Substitutions in a minibinder against a macro domain protein

The target is a macro domain-containing protein, and the sequence here may be just one domain of it. The site spans a strand, the helices beside it and nearby loops, mixing hydrophobic side chains with mostly acidic charged ones. Nothing was tested in the laboratory: all structures and effects on binding are computed predictions.

Target sequence: MIKYRKGDLLAAFKNKELHAIAHQANCFNTMGSGIAKQIREQFPEAYEADLATEKGDRAKLGSLTFTMNEYGSIYNLYGQYNYGREEGRIYTQLDALGQALYTMSLFLEAEADARAIPTSELCVGLPKIGCGLAGEDWSNVEPLIEETLGQFQVYVYEL

Starting binder, 65 residues: MEELRKKIKKIVKEKYELWDKLYKREISIEEFIKKMNEVNDKYPIFKGQRPFYSKEELEEVLKKQ

A model of the two together, with the target as the first chain:
């Protein structure tokens, strides 16, 4: 069951309240706005993982990259191809986001196993993925999170 | 699907164990960077990924532990 929290996702991660965090990335290696920019600035290793992929490669849609640091893991989920600020446009591709979340669930199962804890105790922090500048409505994304990550302890953060 | 799960478990375990060894001071920072790069190069999804942690950044991480 998803739990909602008011607060700074990245601060909670740095305080070791979470084992993993994720955000949606475009396929053009920008991480240039919103939460993605904050992750790039505060956790450059997450951007390095993104930069190791080919800029503009459509095959990245539905996949992920991830990195580990001293706080846990950070996942770049390729739920959108392009990026932009066009009002009314939805950049999020729900099928791609769902595929990336499913793949993330396999990694999180492995993280729980490596930590020798049940999946229900693996704490995952998320922003409202795919929303904001990427344009999707949380009511369309939340069911994907429940379907793919429901076995974990999921916290959705908003300021 | 079972082959993907096994592959993912191996990747995650290897990365997690390297961090654990670094925290326990069982490997040097230089050895950690080298081995983490080897793990990344072993798997297509991560091939070419390099930690850009400097030695100084990792020393700071260990100091906080």

Each variant is compared with the baseline, the best design so far, which at first is the starting binder.

Does V12L weaken the predicted interaction? Yes, greatly. Val12, on the binder's first helix, rests against the target's Phe107, Ala110 and Glu111. With leucine the binder cannot be placed reliably, so a poor fit of its shape is only an inference.

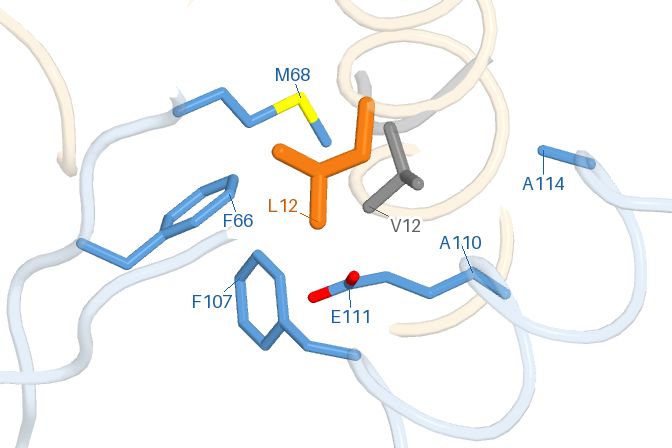
V12L overlaid on the baseline's pose, with the old side chain gray, the new one orange and target residues, including Phe107, Ala110 and Glu111, blue. These views use one predicted model apiece and draw its polar contacts as dashes; some don't hold up in repeat predictions, and the text doesn't count them.

Is R5D predicted to make a stronger binder or a weaker one? A weaker one. Arg5, on the same binder helix, touches the target's Leu106 and forms a salt bridge with its Glu109. The variant's position is uncertain, but aspartate would plausibly turn that attraction into repulsion.

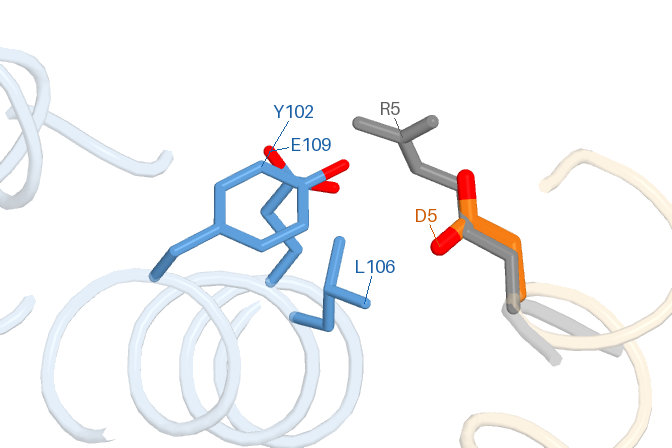
R5D beside target residues Tyr102, Leu106 and Glu109.

Is Q49K favourable or unfavourable for predicted binding? Unfavourable. Gln49, in the binder's loop, lies against the target's Ala49. No dependable arrangement emerges with lysine, whose charge may be poorly suited to that small nonpolar neighbour.

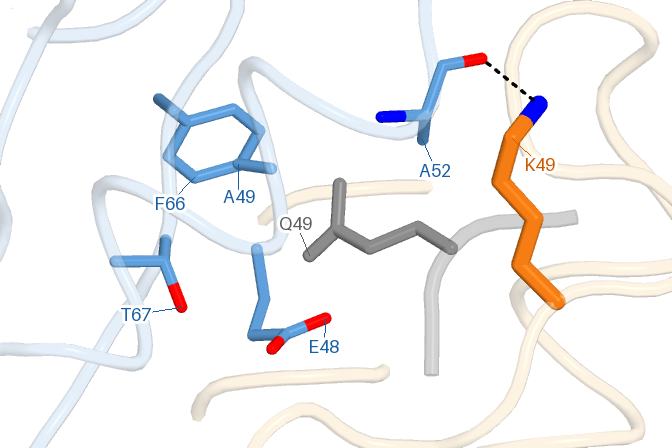
Q49K near target residues Glu48, Ala49 and Phe66.

Does K9I loosen the modelled interaction? It does. Lys9, on the binder's first helix, contacts the target's Ala110. Isoleucine removes a charge and a flexible chain, but its own contacts are unresolved, leaving the cause open.

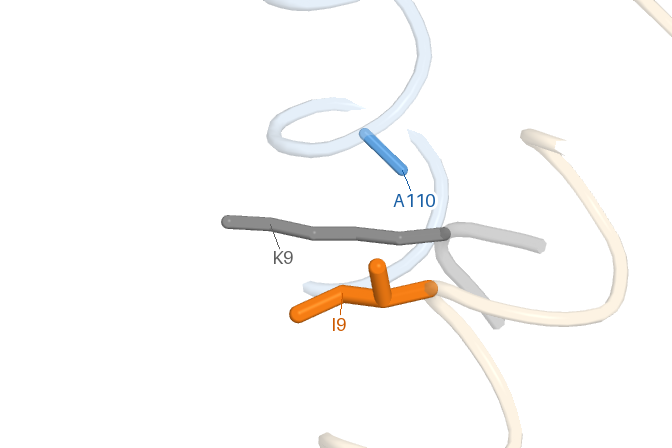
K9I beside the target's Ala110.

Should we expect Q49M to bind more strongly or more weakly? More weakly. Methionine might seem a good partner for the target's Ala49, yet the complex becomes uncertain. Since lysine also falls short, glutamine's amide may matter in this binder loop.

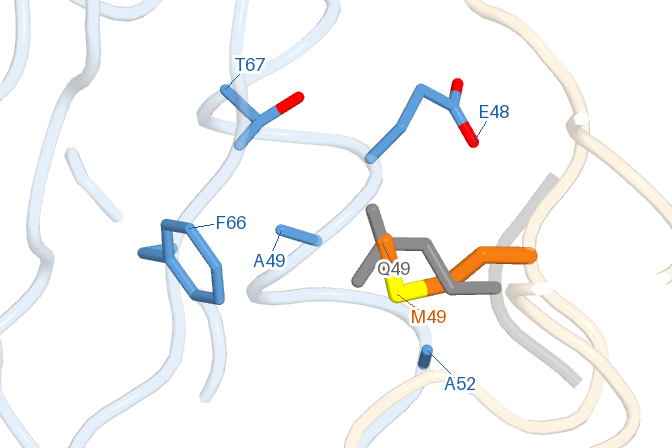
Q49M near target residues Ala49, Ala52 and Phe66.

Does K64R help or hinder predicted binding? It helps, and joins the baseline. Lys64, on the binder's third helix, only grazes the target's Tyr71, whereas arginine forms a salt bridge with the target's Glu70. Its longer reach and broad charged tip may make that pairing easier.

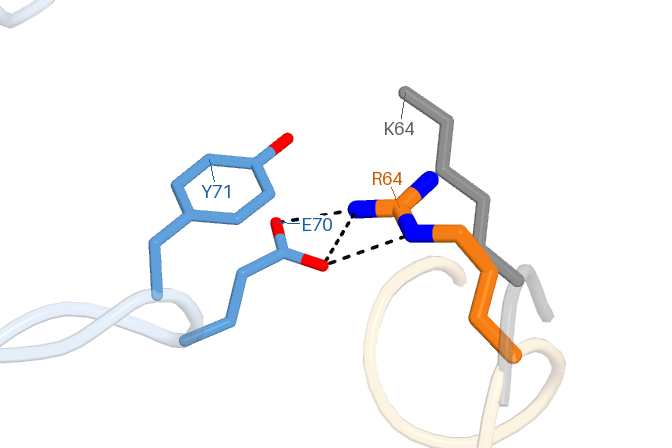
K64R beside target residues Glu70 and Tyr71.

Does Y16F/F46P weaken the computed interaction? Yes, severely. In the baseline, the binder's Tyr16 hydrogen-bonds to the target's Glu111 and Arg115, while binder loop residue Phe46 meets the target's Phe66 and Phe107. The variant, which has no trustworthy placement, gives up the hydroxyl at one position and the aromatic ring at the other. Either loss could be responsible.

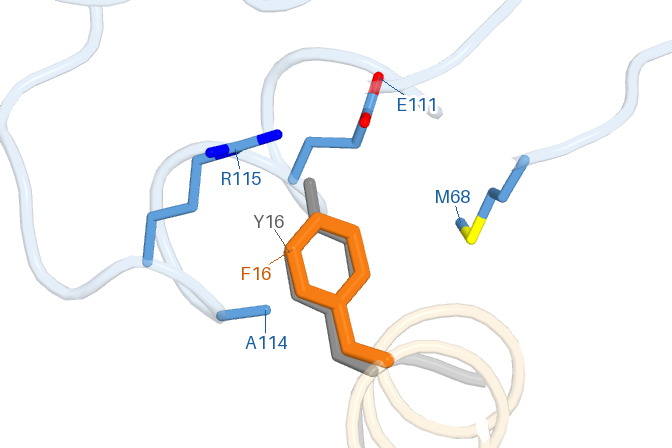
Y16F among target residues Met68, Glu111, Ala114 and Arg115.

Is I11L/Q65H a stronger or a weaker binder in the prediction? A stronger one, and both substitutions are kept. On the binder's first helix, Ile11 has no lasting partner, but leucine reaches the target's Phe107. At the binder's tail, histidine turns a glancing contact with the target's Lys16 into a hydrogen bond. Either could explain the gain, which comes despite the binder's Arg5 leaving the target's Leu106.

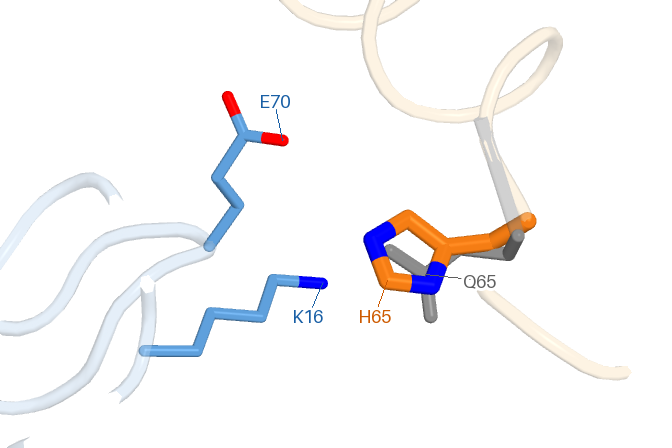
Q65H near target residues Lys16 and Glu70.

Is R64N expected to be favourable or unfavourable? Unfavourable. Short, neutral asparagine loses the salt bridge to the target's Glu70, the likely cost. The binder's Tyr53 picks up a hydrogen bond to that glutamate, apparently too little compensation, and its Phe52 leaves the target's Glu48.

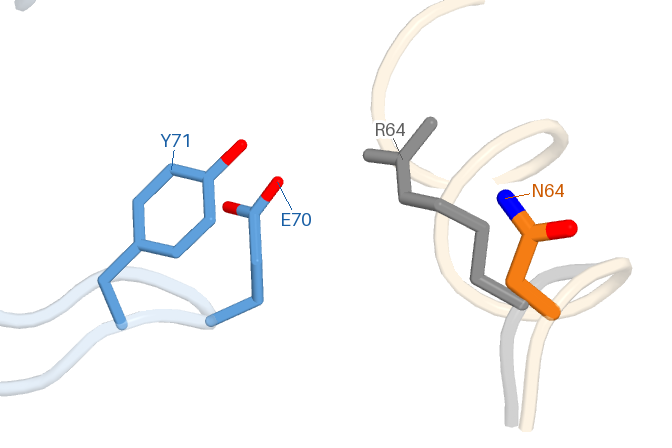
R64N beside target residues Glu70 and Tyr71.

Does R64A weaken predicted binding? Yes, by a wide margin. Alanine also drops the bridge to the target's Glu70, and here the whole binder shifts. Its Lys9 loses a salt bridge with the target's Asp113, and its Phe52 parts from the target's Pro44 and Glu48. This wider disturbance may be why alanine costs more than asparagine.

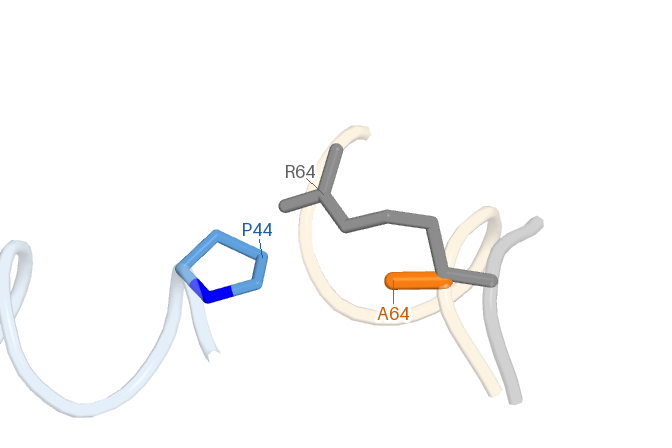
R64A with the target's Pro44, the old binder overlaid on the new pose.

Which better describes V12Y, a stronger predicted binder or a weaker one? A weaker one. Tyrosine gives up valine's contact with the target's Phe107, reaches its Phe66, Met68 and Ala114, and hydrogen-bonds to its Glu111. But the binder's Tyr16 loses its own hold on that same Met68 and Glu111, suggesting that the two rings compete for one patch.

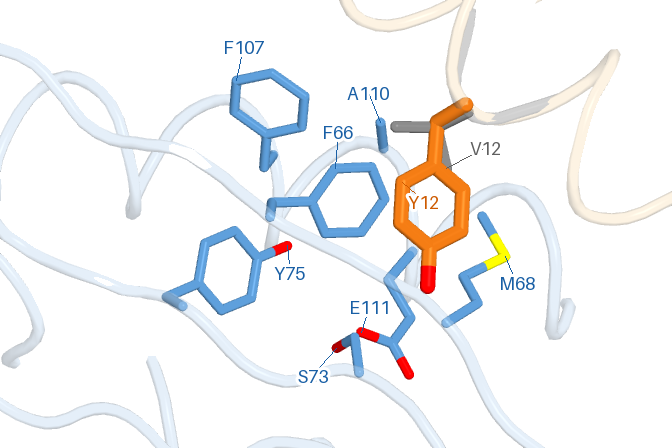
V12Y among target residues Phe66, Met68, Phe107 and Glu111.

Is R5I/Y16H good or bad for modelled binding? Very bad. On the binder's first helix, isoleucine cannot keep Arg5's salt bridge to the target's Glu109, and histidine may be too short for Tyr16's hydrogen bonds to the target's Glu111 and Arg115. No reliable complex results, and the two effects cannot be separated.

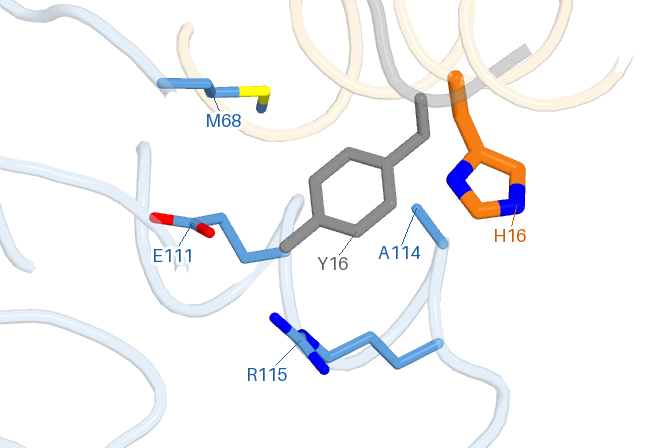
Y16H overlaid on the baseline's pose, near target residues Met68, Glu111 and Arg115.

Does K15F/P51D weaken the predicted interaction? No, it tightens, and this becomes the baseline. Phe15, on the binder's first helix, touches the target's Phe66 and Met68 just as lysine does, but a nonpolar ring probably suits them better. In the binder's loop, Asp51 hydrogen-bonds to the target's Thr67, where proline has no steady partner. The binder's Leu11 also moves to the target's Phe66, and its Ile45 takes over at the target's Phe107. Neither substitution can be credited alone.

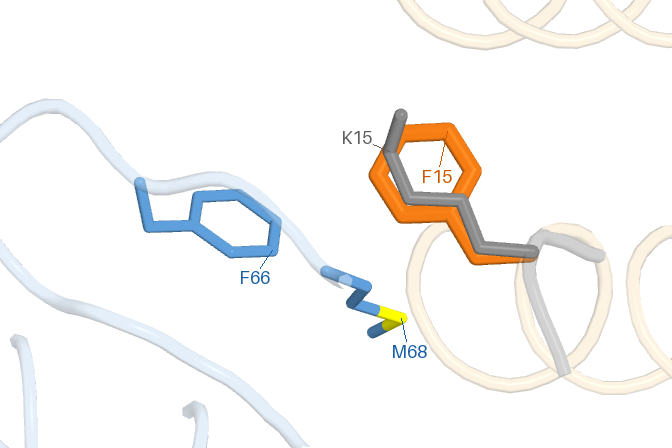
K15F beside target residues Phe66 and Met68.

Is M1F/F52R expected to bind more tightly or less? Far less tightly. At the binder's first position, phenylalanine loses methionine's contact with the target's Tyr102. In its loop, Arg52 trades packing against the target's Glu48 and Ala52 for a hydrogen bond to the target backbone at Phe66. Lost packing at either position may outweigh that bond.

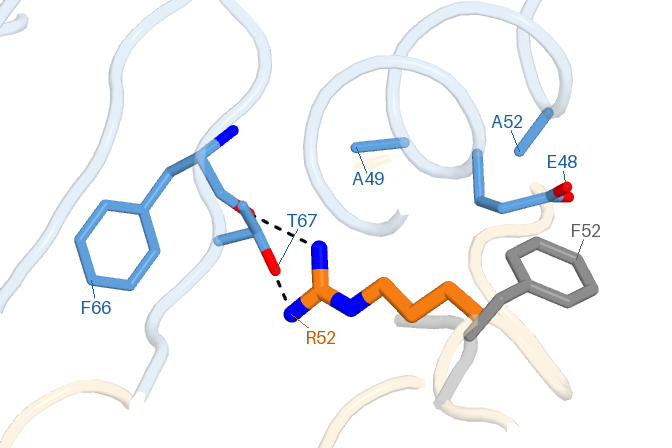
F52R near target residues Glu48, Ala52 and Phe66.

Is V12F/F46V favourable or unfavourable in the prediction? Strongly unfavourable. The binder's Phe12 keeps valine's partners and adds the target's Phe66 and Met68. Its Val46, however, touches only the target's Phe66, whereas the ring it replaces spans target residues Ser63, Leu64, Thr103 and Phe107. That loss may matter, though the other position 12 variants suggest Phe12 could share the blame.

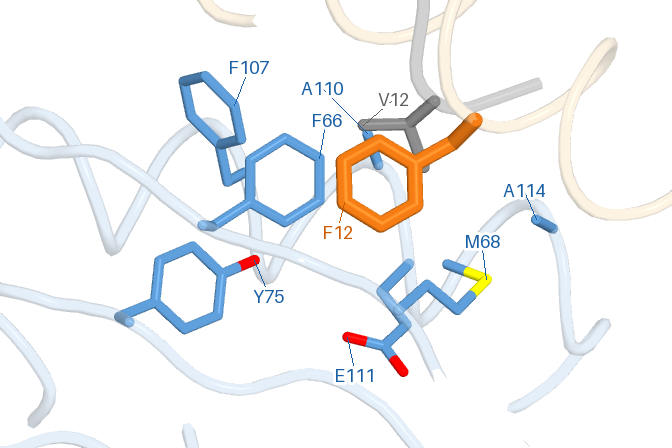
V12F among target residues Phe66, Met68, Phe107 and Glu111.

Does R64K weaken the modelled interaction? No, it is essentially unaffected, and arginine stays in the baseline. Unlike in the starting binder, lysine now forms the salt bridge with the target's Glu70. The bridge thus seems to count more than which basic residue supplies it.

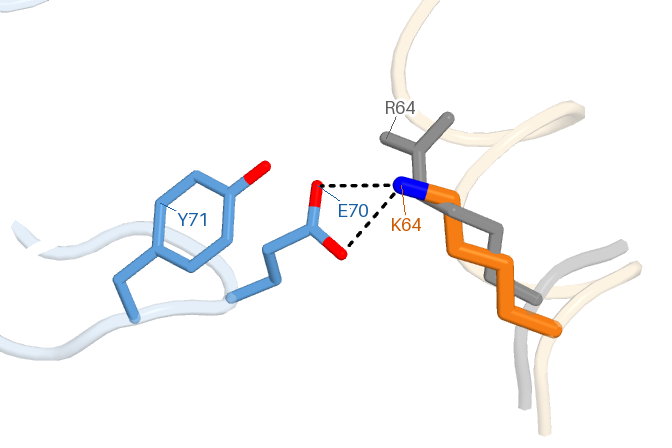
R64K beside target residues Glu70 and Tyr71.

Is D51T predicted to give a stronger binder or a weaker one? A stronger one, and it is carried forward. In the binder's loop, aspartate's hydrogen bond to the target's Thr67 gives way to a faint touch, so the contacts do not explain the gain. Shedding a negative charge near an acidic surface is one possibility.

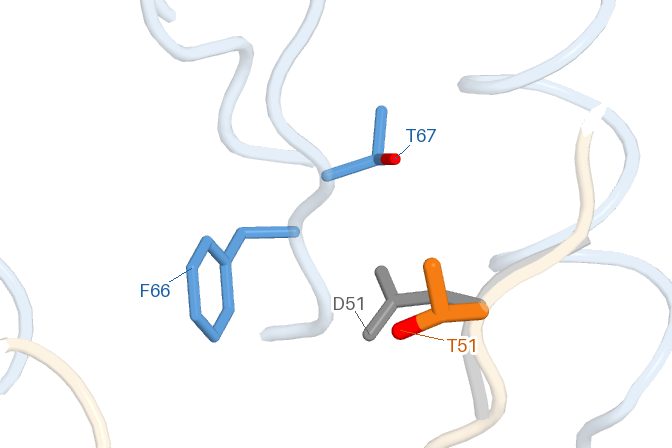
D51T beside target residues Phe66 and Thr67.

Does K47Y/V61I help or hinder computed binding? It hinders it greatly. Lys47, in the binder's loop, forms a salt bridge with the target's Glu54; tyrosine instead lies against the target's Thr53 and Lys60 and hydrogen-bonds to its Asp57. On the binder's third helix, Ile61 keeps valine's contact with the target's Glu70. The lost bridge is a plausible cause, but neither substitution is tested alone.

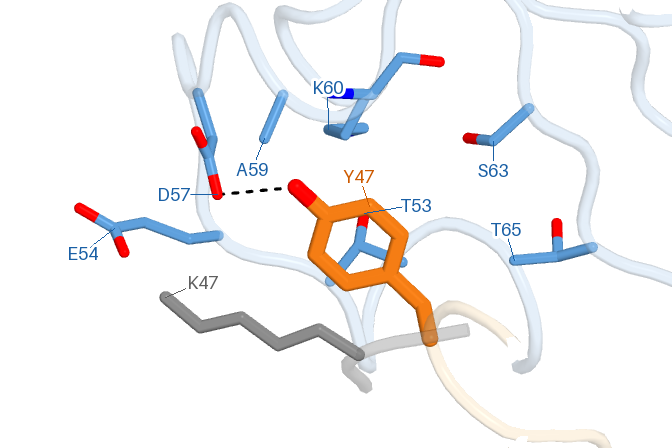
K47Y near target residues Thr53, Glu54, Asp57 and Lys60.

Does G48V weaken the predicted interaction? Yes, sharply. Gly48, in the binder's loop, just brushes the target's Ala49, Ala52 and Thr53. Valine meets the target's Phe66, but binder residues Ile45, Phe46 and Lys47 lose target residues Phe107, Leu64 and Glu54, respectively. Glycine probably permits a loop shape that valine cannot adopt.

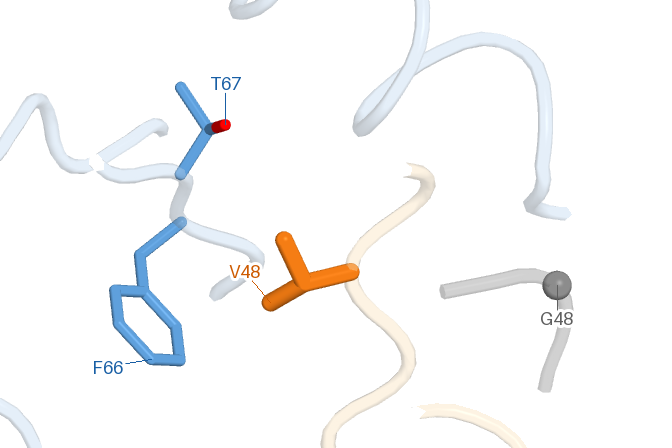
G48V near target residues Phe66 and Thr67, the old binder overlaid on the new pose.

The best design overall is the D51T variant, which differs from the start by I11L/K15F/P51T/K64R/Q65H. It is predicted to bind far better than the start, with a confidently modelled interface.

Final sequence: MEELRKKIKKLVKEFYELWDKLYKREISIEEFIKKMNEVNDKYPIFKGQRTFYSKEELEEVLKRH

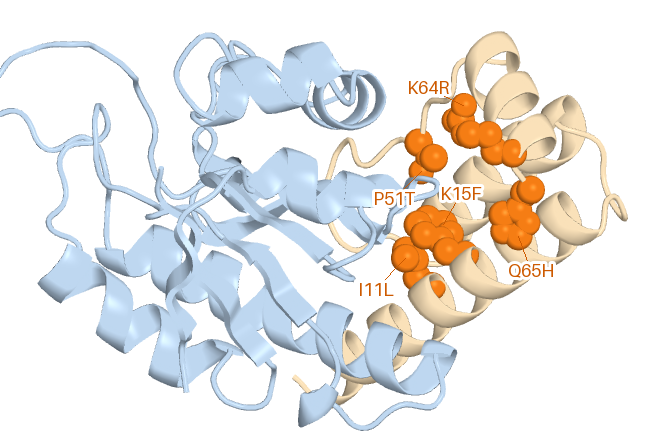
The final complex, with the target pale blue, the binder pale orange and side chains that differ from the start as orange spheres.

What, then, does this target want? The predictions favour nonpolar cover for its Phe66, Met68 and Phe107, supplied by binder residues Ile8, Leu11, Val12, Phe15, Trp19, Ile45 and Phe46. Around that core they favour the binder's Tyr16, with its hydrogen bonds, and basic residues at binder positions 5, 9, 47 and 64, facing the target's Glu109, Asp113, Glu54 and Glu70. In the binder's loop they prefer Gly48, Gln49, Thr51 and Phe52.

They argue against enlarging the binder's Val12 or Gly48 and against removing those positive charges or altering the aromatic residues at binder positions 16, 46 and 52, although the evidence for these rings and for Leu11, Phe15 and Lys47 comes only from paired substitutions. Extra contacts tend not to improve predicted binding when they come at the expense of a neighbour's.